Researcher: The starting design is a nanobody against large ribosomal subunit protein uL23 from Anaeromyxobacter dehalogenans.

Target: MNLAVQDVVKRPLITEKAERAREASRQYAFEVHRDATKIQVKQAVEKLFNVHVLDVRTAIARGKNKRVGRNVGRRPNWKKAYVTLKEGDTIALFEGT

Starting binder: QVQLVESGGGLVQAGGSLRLSCAASGFTSERQVDAWFRRAPGKEREFVAAILARVDRPFYTDSVKGRFTISRDHAKNTVSLQMNSLRPEDTAVYYCATAATNARSYYWGQGTRVTVSA

The predicted pose of the binder on its target:
Amino acid sequence: MNLAVQDVVKRPLITEKAERAREASRQYAFEVHRDATKIQVKQAVEKLFNVHVLDVRTAIARGKNKRVGRNVGRRPNWKKAYVTLKEGDTIALFEGT
Amino acid sequence: QVQLVESGGGLVQAGGSLRLSCAASGFTSERQVDAWFRRAPGKEREFVAAILARVDRPFYTDSVKGRFTISRDHAKNTVSLQMNSLRPEDTAVYYCATAATNARSYYWGQGTRVTVSA
Repeated sequence: MNLAVQDVVKRPLITEKAERAREASRQYAFEVHRDATKIQVKQAVEKLFNVHVLDVRTAIARGKNKRVGRNVGRRPNWKKAYVTLKEGDTIALFEGT
Repeated sequence: QVQLVESGGGLVQAGGSLRLSCAASGFTSERQVDAWFRRAPGKEREFVAAILARVDRPFYTDSVKGRFTISRDHAKNTVSLQMNSLRPEDTAVYYCATAATNARSYYWGQGTRVTVSA
């Protein structure tokens, strides 16, 4: 699928687990489009943030249960990416949140 | 020397609109991101919106999505926050913030007060 750069990266993930990965390994966590490939994620992050990406790892995260009245539904599964940057490169978006 | 100057704050009734502006000067490095944060009385400063410098890609906190729009005027070197459908909960001091490429911290403006009355 030929995804536009702005559609590949949906949002930064700023959780305690993502914070530890960033500090330990220079890994930055994002929600990405379900159909995005590792190559598309690398290219999008490099273009969006003007950084050099060394590695991308992806995983499918399970959507959380939700309650709608008496019914219990489930949010769709979503894709996360862990992006490792070249030494010295940072993404400031994670710093002020 | 980096300077960020906010303007456009004021008093507005709920449901109204305001447009904040931030003029930036003194940068010698390429910028990575421009952002707006806010601090309500008695609360910690929170992220509101950001726009990336290389492409005009915005990010918003959930509570403002669909109501606020961040934009950049490249000719004037300004970043704006159009705030529509304002609620009393949006009352805060709004801060402009900017980070250079590979910086680990933001430069901050002094803030502009927004008060939304019921």

Numbering runs sequentially along each chain, without an antibody scheme. How does the binder sit?

Modeller: All structures and binding outcomes here are computed predictions, not measurements. In the binder's CDR2, Leu52 rests against target Leu48 and Phe49, while Phe59 covers target Arg11, Pro12 and Leu93. CDR1 hydrogen-bonds to target Asn50 and, like CDR3, to the stretch from Thr90 to Ala92. Framework phenylalanines meet the target's C-terminal end.

Researcher: What happens on changing binder leucine 52 to histidine and tyrosine 106 to arginine?

Modeller: The pair is predicted to destabilize the complex severely. Leu52's hydrophobic contacts and CDR3 Tyr106's hold on target Ala92 and Gly96 may suit more polar replacements poorly, but no reliable pose emerges. The starting design remains our template, the best so far.

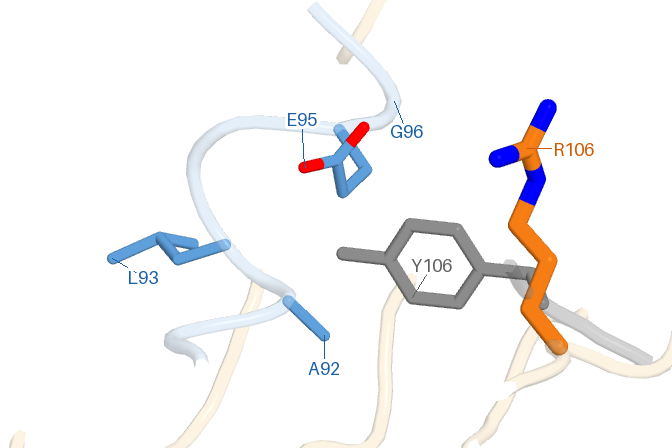
Tyrosine 106 to arginine, overlaid on the earlier pose near target Ala92 and Gly96, with the old side chain gray, the new orange and target residues blue. Only one of the repeated predictions is pictured each time, with dashes for its possible hydrogen bonds; the text goes by what most predictions agree on, which may be fewer bonds.

Researcher: And alanine 103 to serine, in CDR3?

Modeller: It is predicted to be tolerated, without benefit, so the template stands. Either residue bonds to target Thr90 through its backbone, which probably makes the hydroxyl dispensable.

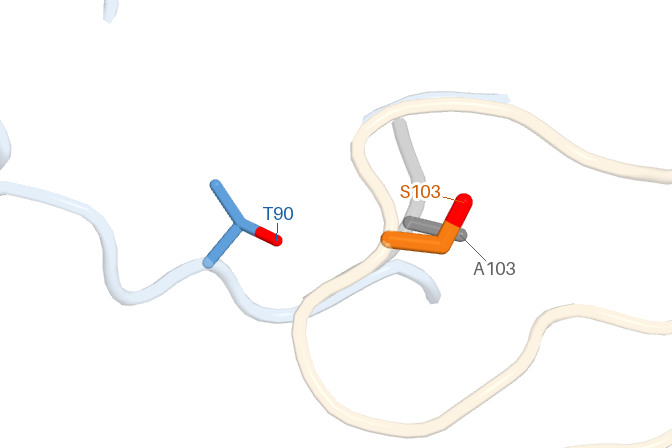
Alanine 103 to serine, beside target Thr90.

Researcher: What about its neighbour, asparagine 102 to tyrosine?

Modeller: Predicted binding hardly moves, and Asn102 stays. Asparagine only grazes target Val51 and Gly88 through Thr90. Tyrosine leans on target Asp89, and binder Val55 reaches target Leu48, apparently to little effect.

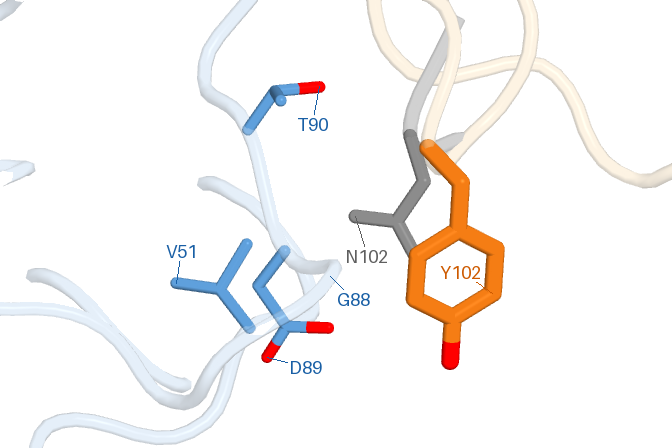
Asparagine 102 to tyrosine, near target Asp89 and Thr90.

Researcher: How does tyrosine 106 to tryptophan fare?

Modeller: It is predicted to strengthen binding, and this design becomes the template. Tryptophan trades tyrosine's backbone bond at target Ala92 and contact with Gly96 for packing against Ala92 and Leu93. Nonpolar contact may matter more here than that bond.

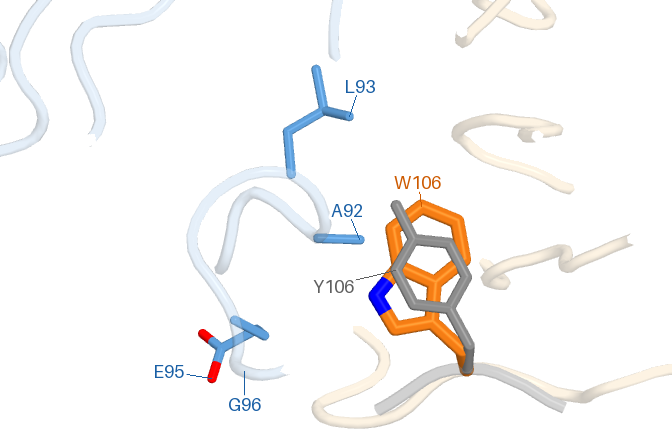
Tyrosine 106 to tryptophan, with target Ala92, Leu93 and Gly96.

Researcher: Suppose we change valine 33 to phenylalanine and threonine 101 to tyrosine?

Modeller: That is a predicted loss, and neither is kept. In CDR1, Phe33 presses into target Phe49 and Ile91 through Leu93, where valine made scant contact. In CDR3, Tyr101 lacks threonine's hydrogen bond to target Asn50, and binder Glu30 loses its own. The added bulk may displace polar contacts.

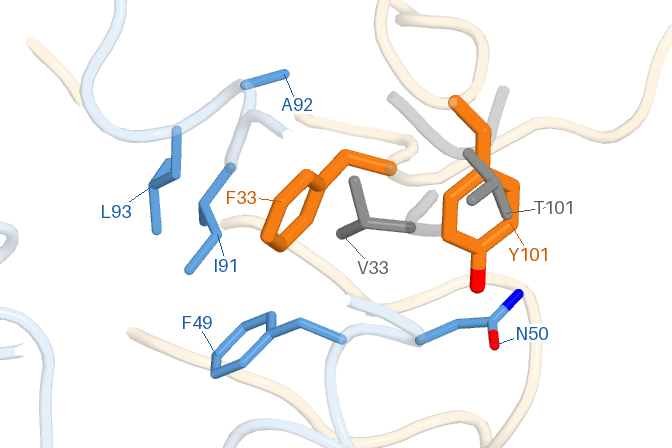
Valine 33 to phenylalanine and threonine 101 to tyrosine, around target Phe49, Asn50 and Leu93.

Researcher: And glutamate 30 to aspartate with tryptophan 106 to tyrosine?

Modeller: Together they are predicted to weaken binding, so the template holds. The shorter Asp30 in CDR1 misses target Asn50, while Tyr106 regains its bond to target Ala92 but leaves Leu93. Undoing the tryptophan plausibly contributes; aspartate's share is unclear.

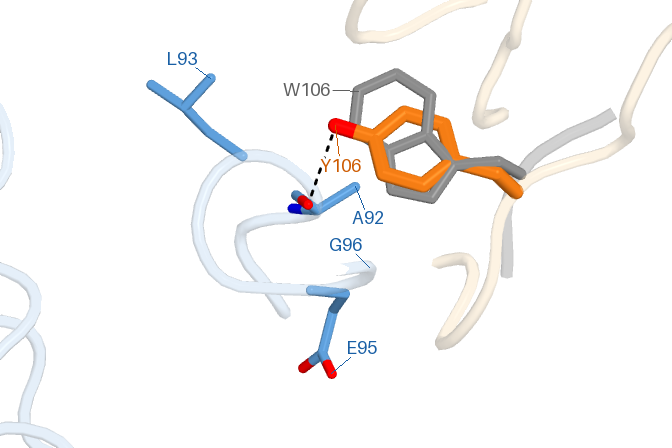
Tryptophan 106 to tyrosine, with target Ala92, Leu93, Glu95 and Gly96.

Researcher: What does valine 33 to isoleucine do?

Modeller: It is predicted to be damaging and is dropped. Isoleucine reaches target Leu93, but binder Phe59 loses contact with that residue, suggesting competition for limited space.

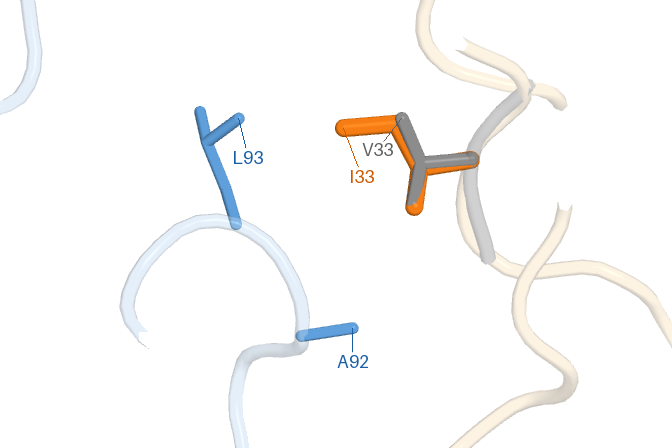
Valine 33 to isoleucine, by target Ala92 and Leu93.

Researcher: And arginine 57 to leucine, in CDR2?

Modeller: The prediction is neutral, leaving the template unchanged. Arginine's hydrogen bonds to the target backbone at Gln6, Val9 and Lys10 disappear, while leucine preserves the packing against Gln6 and Leu48. That packing seems sufficient.

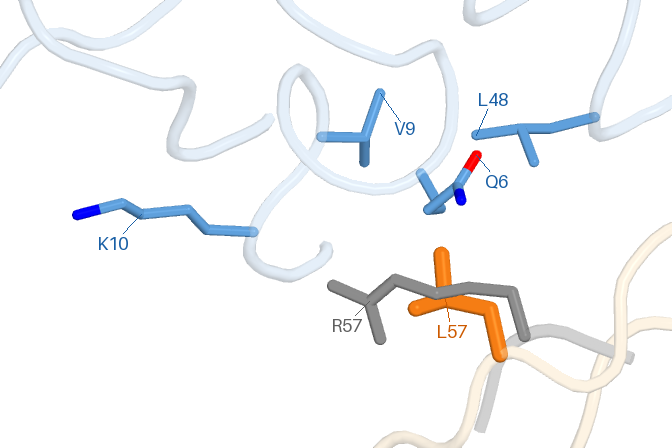
Arginine 57 to leucine, among target Gln6, Val9, Lys10 and Leu48.

Researcher: What about arginine 31 to asparagine, in CDR1?

Modeller: This brings a large predicted gain and gives a new template. Arginine has no lasting partner, whereas asparagine nestles against target Asn50. Binder Glu30 lets go of target Asn50, and binder Gln32 of target Phe49, while the framework gains contacts with target Ile14 and Gly96. A smaller, neutral residue may let the whole binder settle differently.

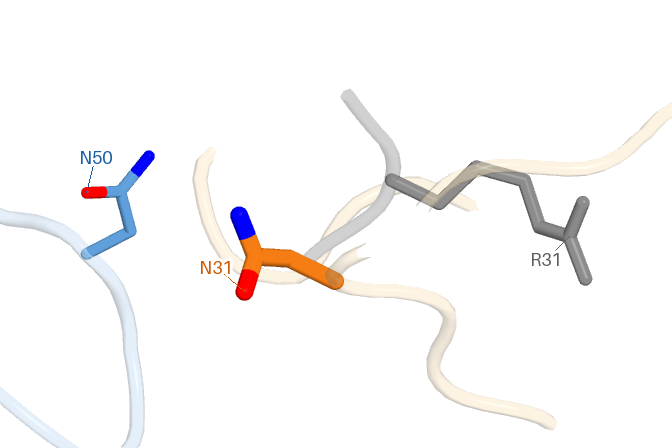
Arginine 31 to asparagine, beside target Asn50.

Researcher: How about valine 33 to isoleucine with threonine 101 to tryptophan?

Modeller: Binding is predicted to weaken drastically, so both are discarded. In the template, Val33 has no stable contact, but Thr101 bonds to the target backbone at Phe49 and Ala92. Tryptophan may not fit there, though the design cannot be placed reliably and isoleucine may share the blame.

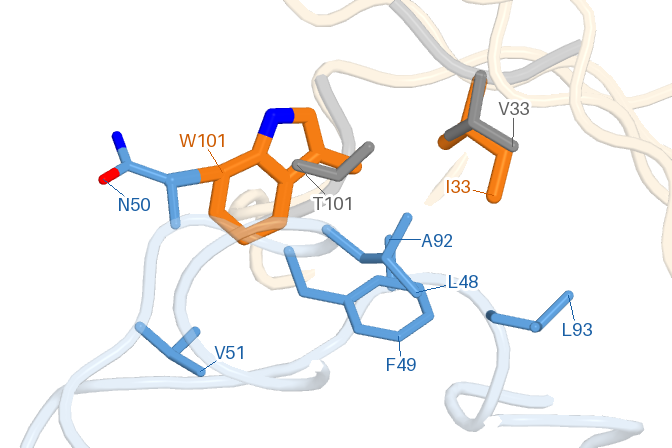
Threonine 101 to tryptophan and valine 33 to isoleucine, near target Phe49, Ala92 and Leu93.

Researcher: And arginine 104 to asparagine, in CDR3?

Modeller: It is predicted to be tolerated, though not adopted. The bond to target Gly88's backbone goes and contact with target Thr90 persists, so the charge appears unnecessary.

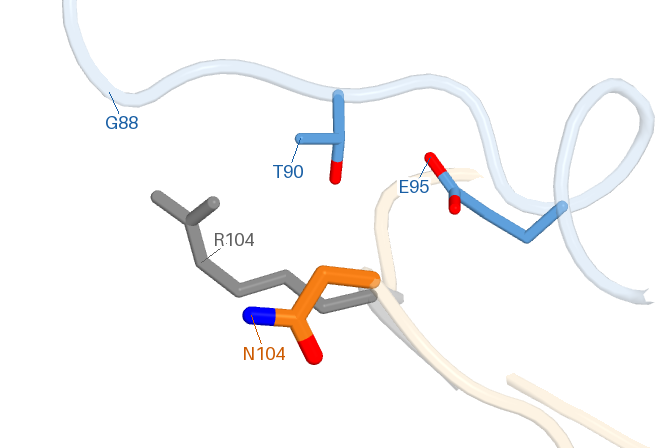
Arginine 104 to asparagine, with target Gly88 and Thr90.

Researcher: What follows from asparagine 102 to leucine?

Modeller: A large predicted loss, so asparagine stays. In this template its side chain bonds to target Asn50's backbone, which leucine cannot do. The main-chain bond to target Thr90 survives, but binder Thr101 and Arg45 lose bonds to target Phe49 and Gly96, respectively. Tyrosine may be tolerated in the starting design because the Asn50 bond is absent there.

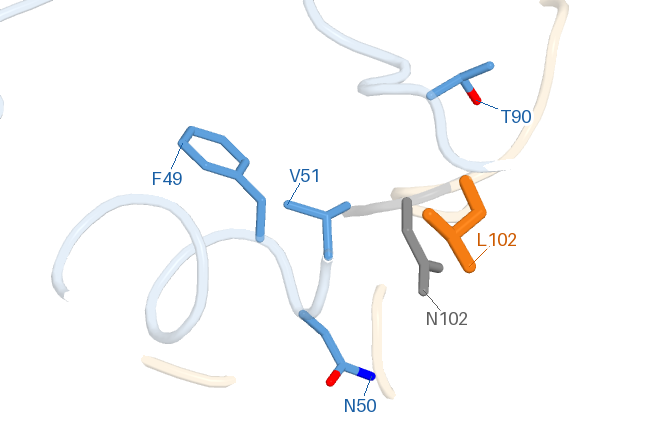
Asparagine 102 to leucine, near target Phe49, Asn50 and Thr90.

Researcher: And leucine 52 to arginine with phenylalanine 59 to valine?

Modeller: They are predicted to be very damaging, and the template is retained. The original residues cover target Leu48, Phe49, Leu93 and Lys10 through Pro12. Adding charge and removing a ring could spoil that packing, but there is no trustworthy pose to show it.

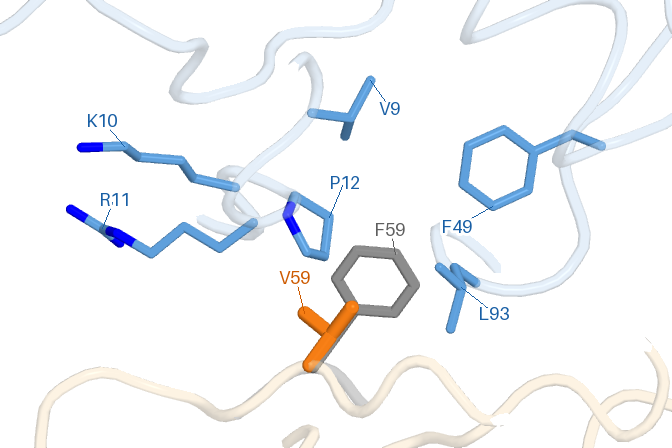
Phenylalanine 59 to valine, overlaid on the earlier pose by target Arg11, Pro12 and Phe49.

Researcher: What about binder alanine 50 to valine, in CDR2?

Modeller: It is predicted to destabilize the complex, so alanine remains. Alanine just brushes target Leu93; valine finds no steady partner, and binder Phe59 shifts from target Leu93 toward Val9. Branching may crowd the neighbours.

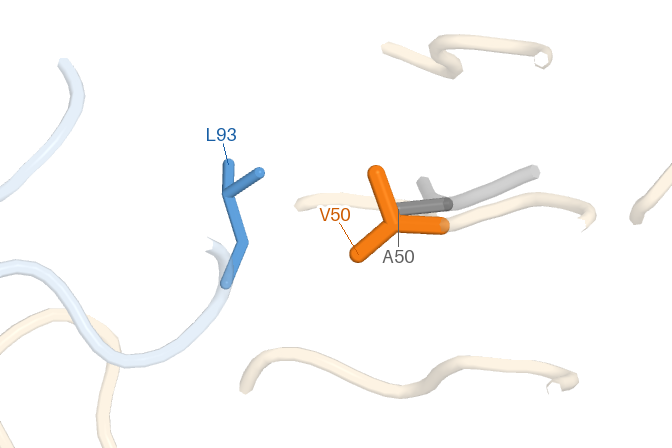
Alanine 50 to valine, near target Leu93.

Researcher: How do arginine 57 to leucine and tryptophan 106 to leucine fare together?

Modeller: The combination is predicted to be advantageous and becomes the template. Leu57 gives up arginine's bonds and lies against target Gln6 and Leu48. Leu106 touches only target Ala92, whereas tryptophan in the preceding template bonds to Ala92 and Glu95 and covers Leu93. Binder Phe37 and Ala50 now meet target Leu93, perhaps because the smaller residue makes room. Leu57's earlier neutrality points toward Leu106, but that comes from a different template.

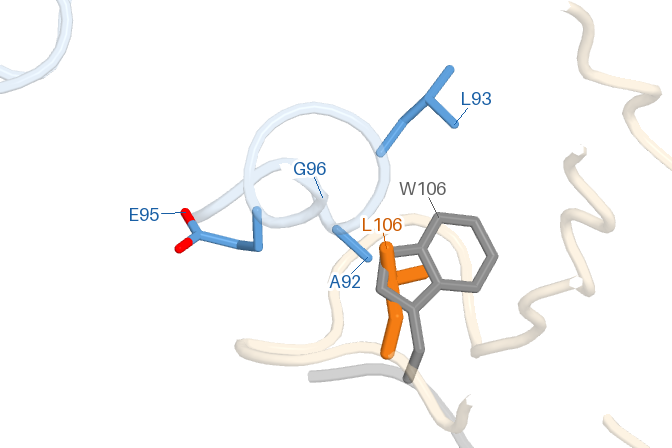
Tryptophan 106 to leucine, with target Ala92, Leu93 and Glu95.

Researcher: And phenylalanine 59 to isoleucine?

Modeller: That is predicted to weaken binding and is set aside. The ring spans target Val9 through Pro12 and Phe49, while isoleucine reaches only Arg11. A broad, flat side chain seems to suit this surface.

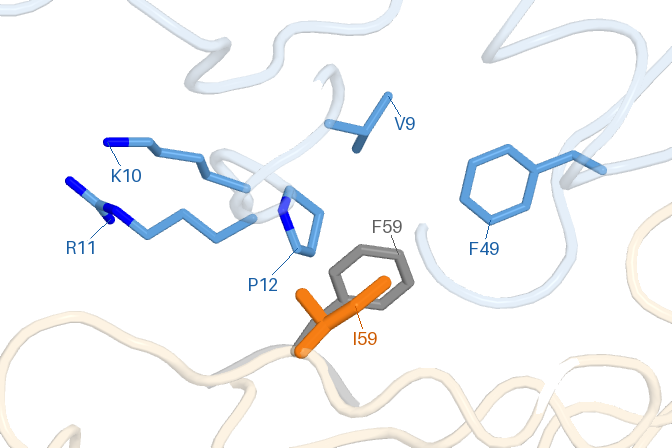
Phenylalanine 59 to isoleucine, against target Val9 through Pro12 and Phe49.

Researcher: What about leucine 57 to phenylalanine with alanine 99 to tyrosine?

Modeller: The predicted loss is severe, and neither carries forward. Leu57 fits against target Gln6 and Leu48, and CDR3 Ala99 skims target Ala92. Rings might overfill these spaces, but without a dependable pose the cause is unresolved.

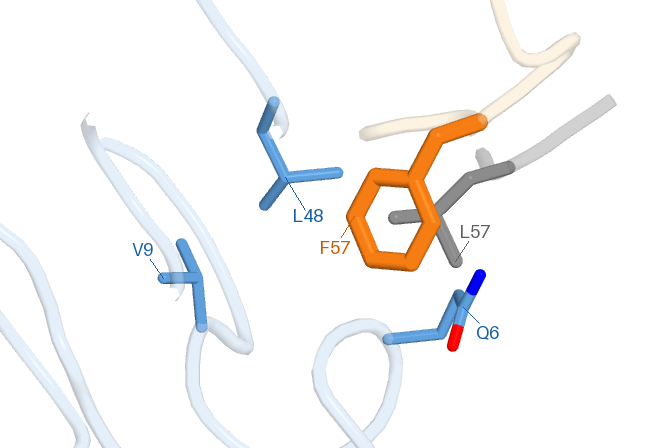
Leucine 57 to phenylalanine, near target Gln6, Val9 and Leu48.

Researcher: And arginine 54 to glutamine, in CDR2?

Modeller: Predicted binding is essentially unchanged, as is the template. Although Arg54 bonds to target Asn50 in the starting design, neither residue holds a contact here.

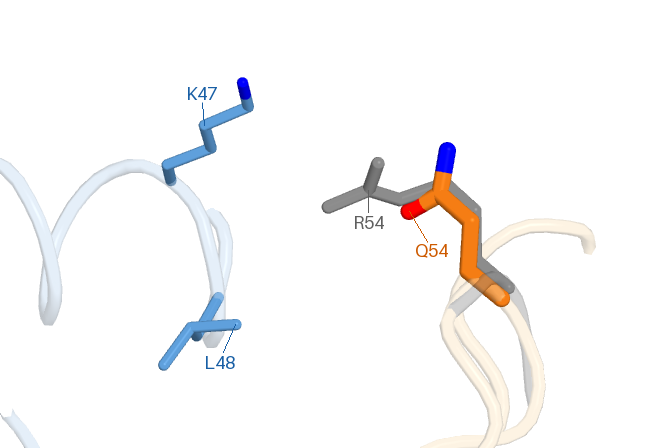
Arginine 54 to glutamine, near target Lys47 and Leu48.

Researcher: What about asparagine 102 to histidine with alanine 103 to isoleucine?

Modeller: The pair is predicted to destabilize the complex and is not kept. Their hydrogen bonds to target Asn50, Thr90 and Ala92 give way to glancing contacts, and binder Thr101 loses its backbone pairing with target Ala92. Larger side chains may lift the loop away.

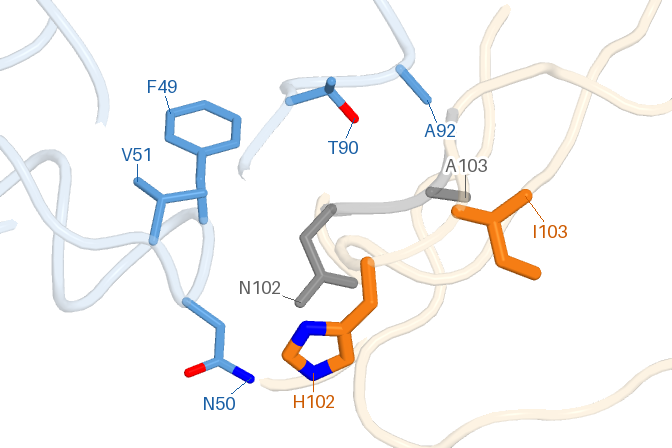
Asparagine 102 to histidine and alanine 103 to isoleucine, by target Asn50, Thr90 and Ala92.

Researcher: Which design ranks highest overall?

Modeller: The one carrying arginine 31 to asparagine, arginine 57 to leucine and tyrosine 106 to leucine, predicted to bind far more strongly than the start.

Its sequence is: QVQLVESGGGLVQAGGSLRLSCAASGFTSENQVDAWFRRAPGKEREFVAAILARVDLPFYTDSVKGRFTISRDHAKNTVSLQMNSLRPEDTAVYYCATAATNARSLYWGQGTRVTVSA

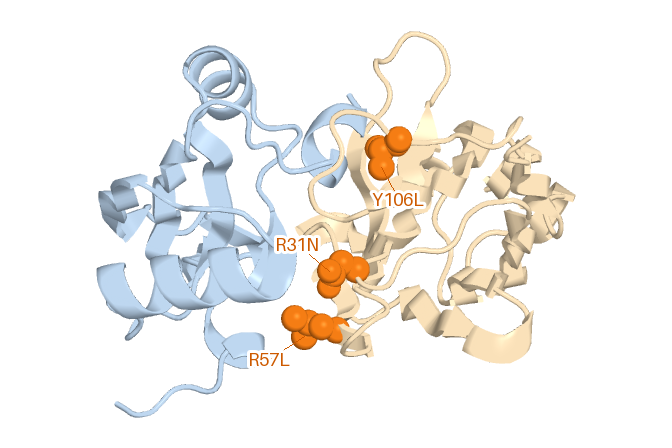
The final complex, with the target pale blue, the binder pale orange and side chains that differ from the start as orange spheres.

Researcher: So what does this target want from a binder?

Modeller: The predictions favor hydrophobic packing beside a closely hydrogen-bonded CDR3. Binder Leu52 and Leu57 cover the patch around target Leu48, an aromatic ring at 59 spans target Val9 through Pro12, and framework Phe37 and Phe47 meet target Leu93. Compact binder residues Thr101, Asn102 and Ala103 bond to target Phe49, Asn50, Thr90 and Ala92, with the amide at 102 especially worth keeping.

Elsewhere on the binder, they favor asparagine over arginine at 31 and a nonpolar residue at 106, best as leucine alongside Leu57. Positions 54 and 104 accept neutral polar replacements. They disfavor extra bulk at 33 or 50, losing the ring at 59, and combinations that put large rings at 99 or 101 or polar residues at 52.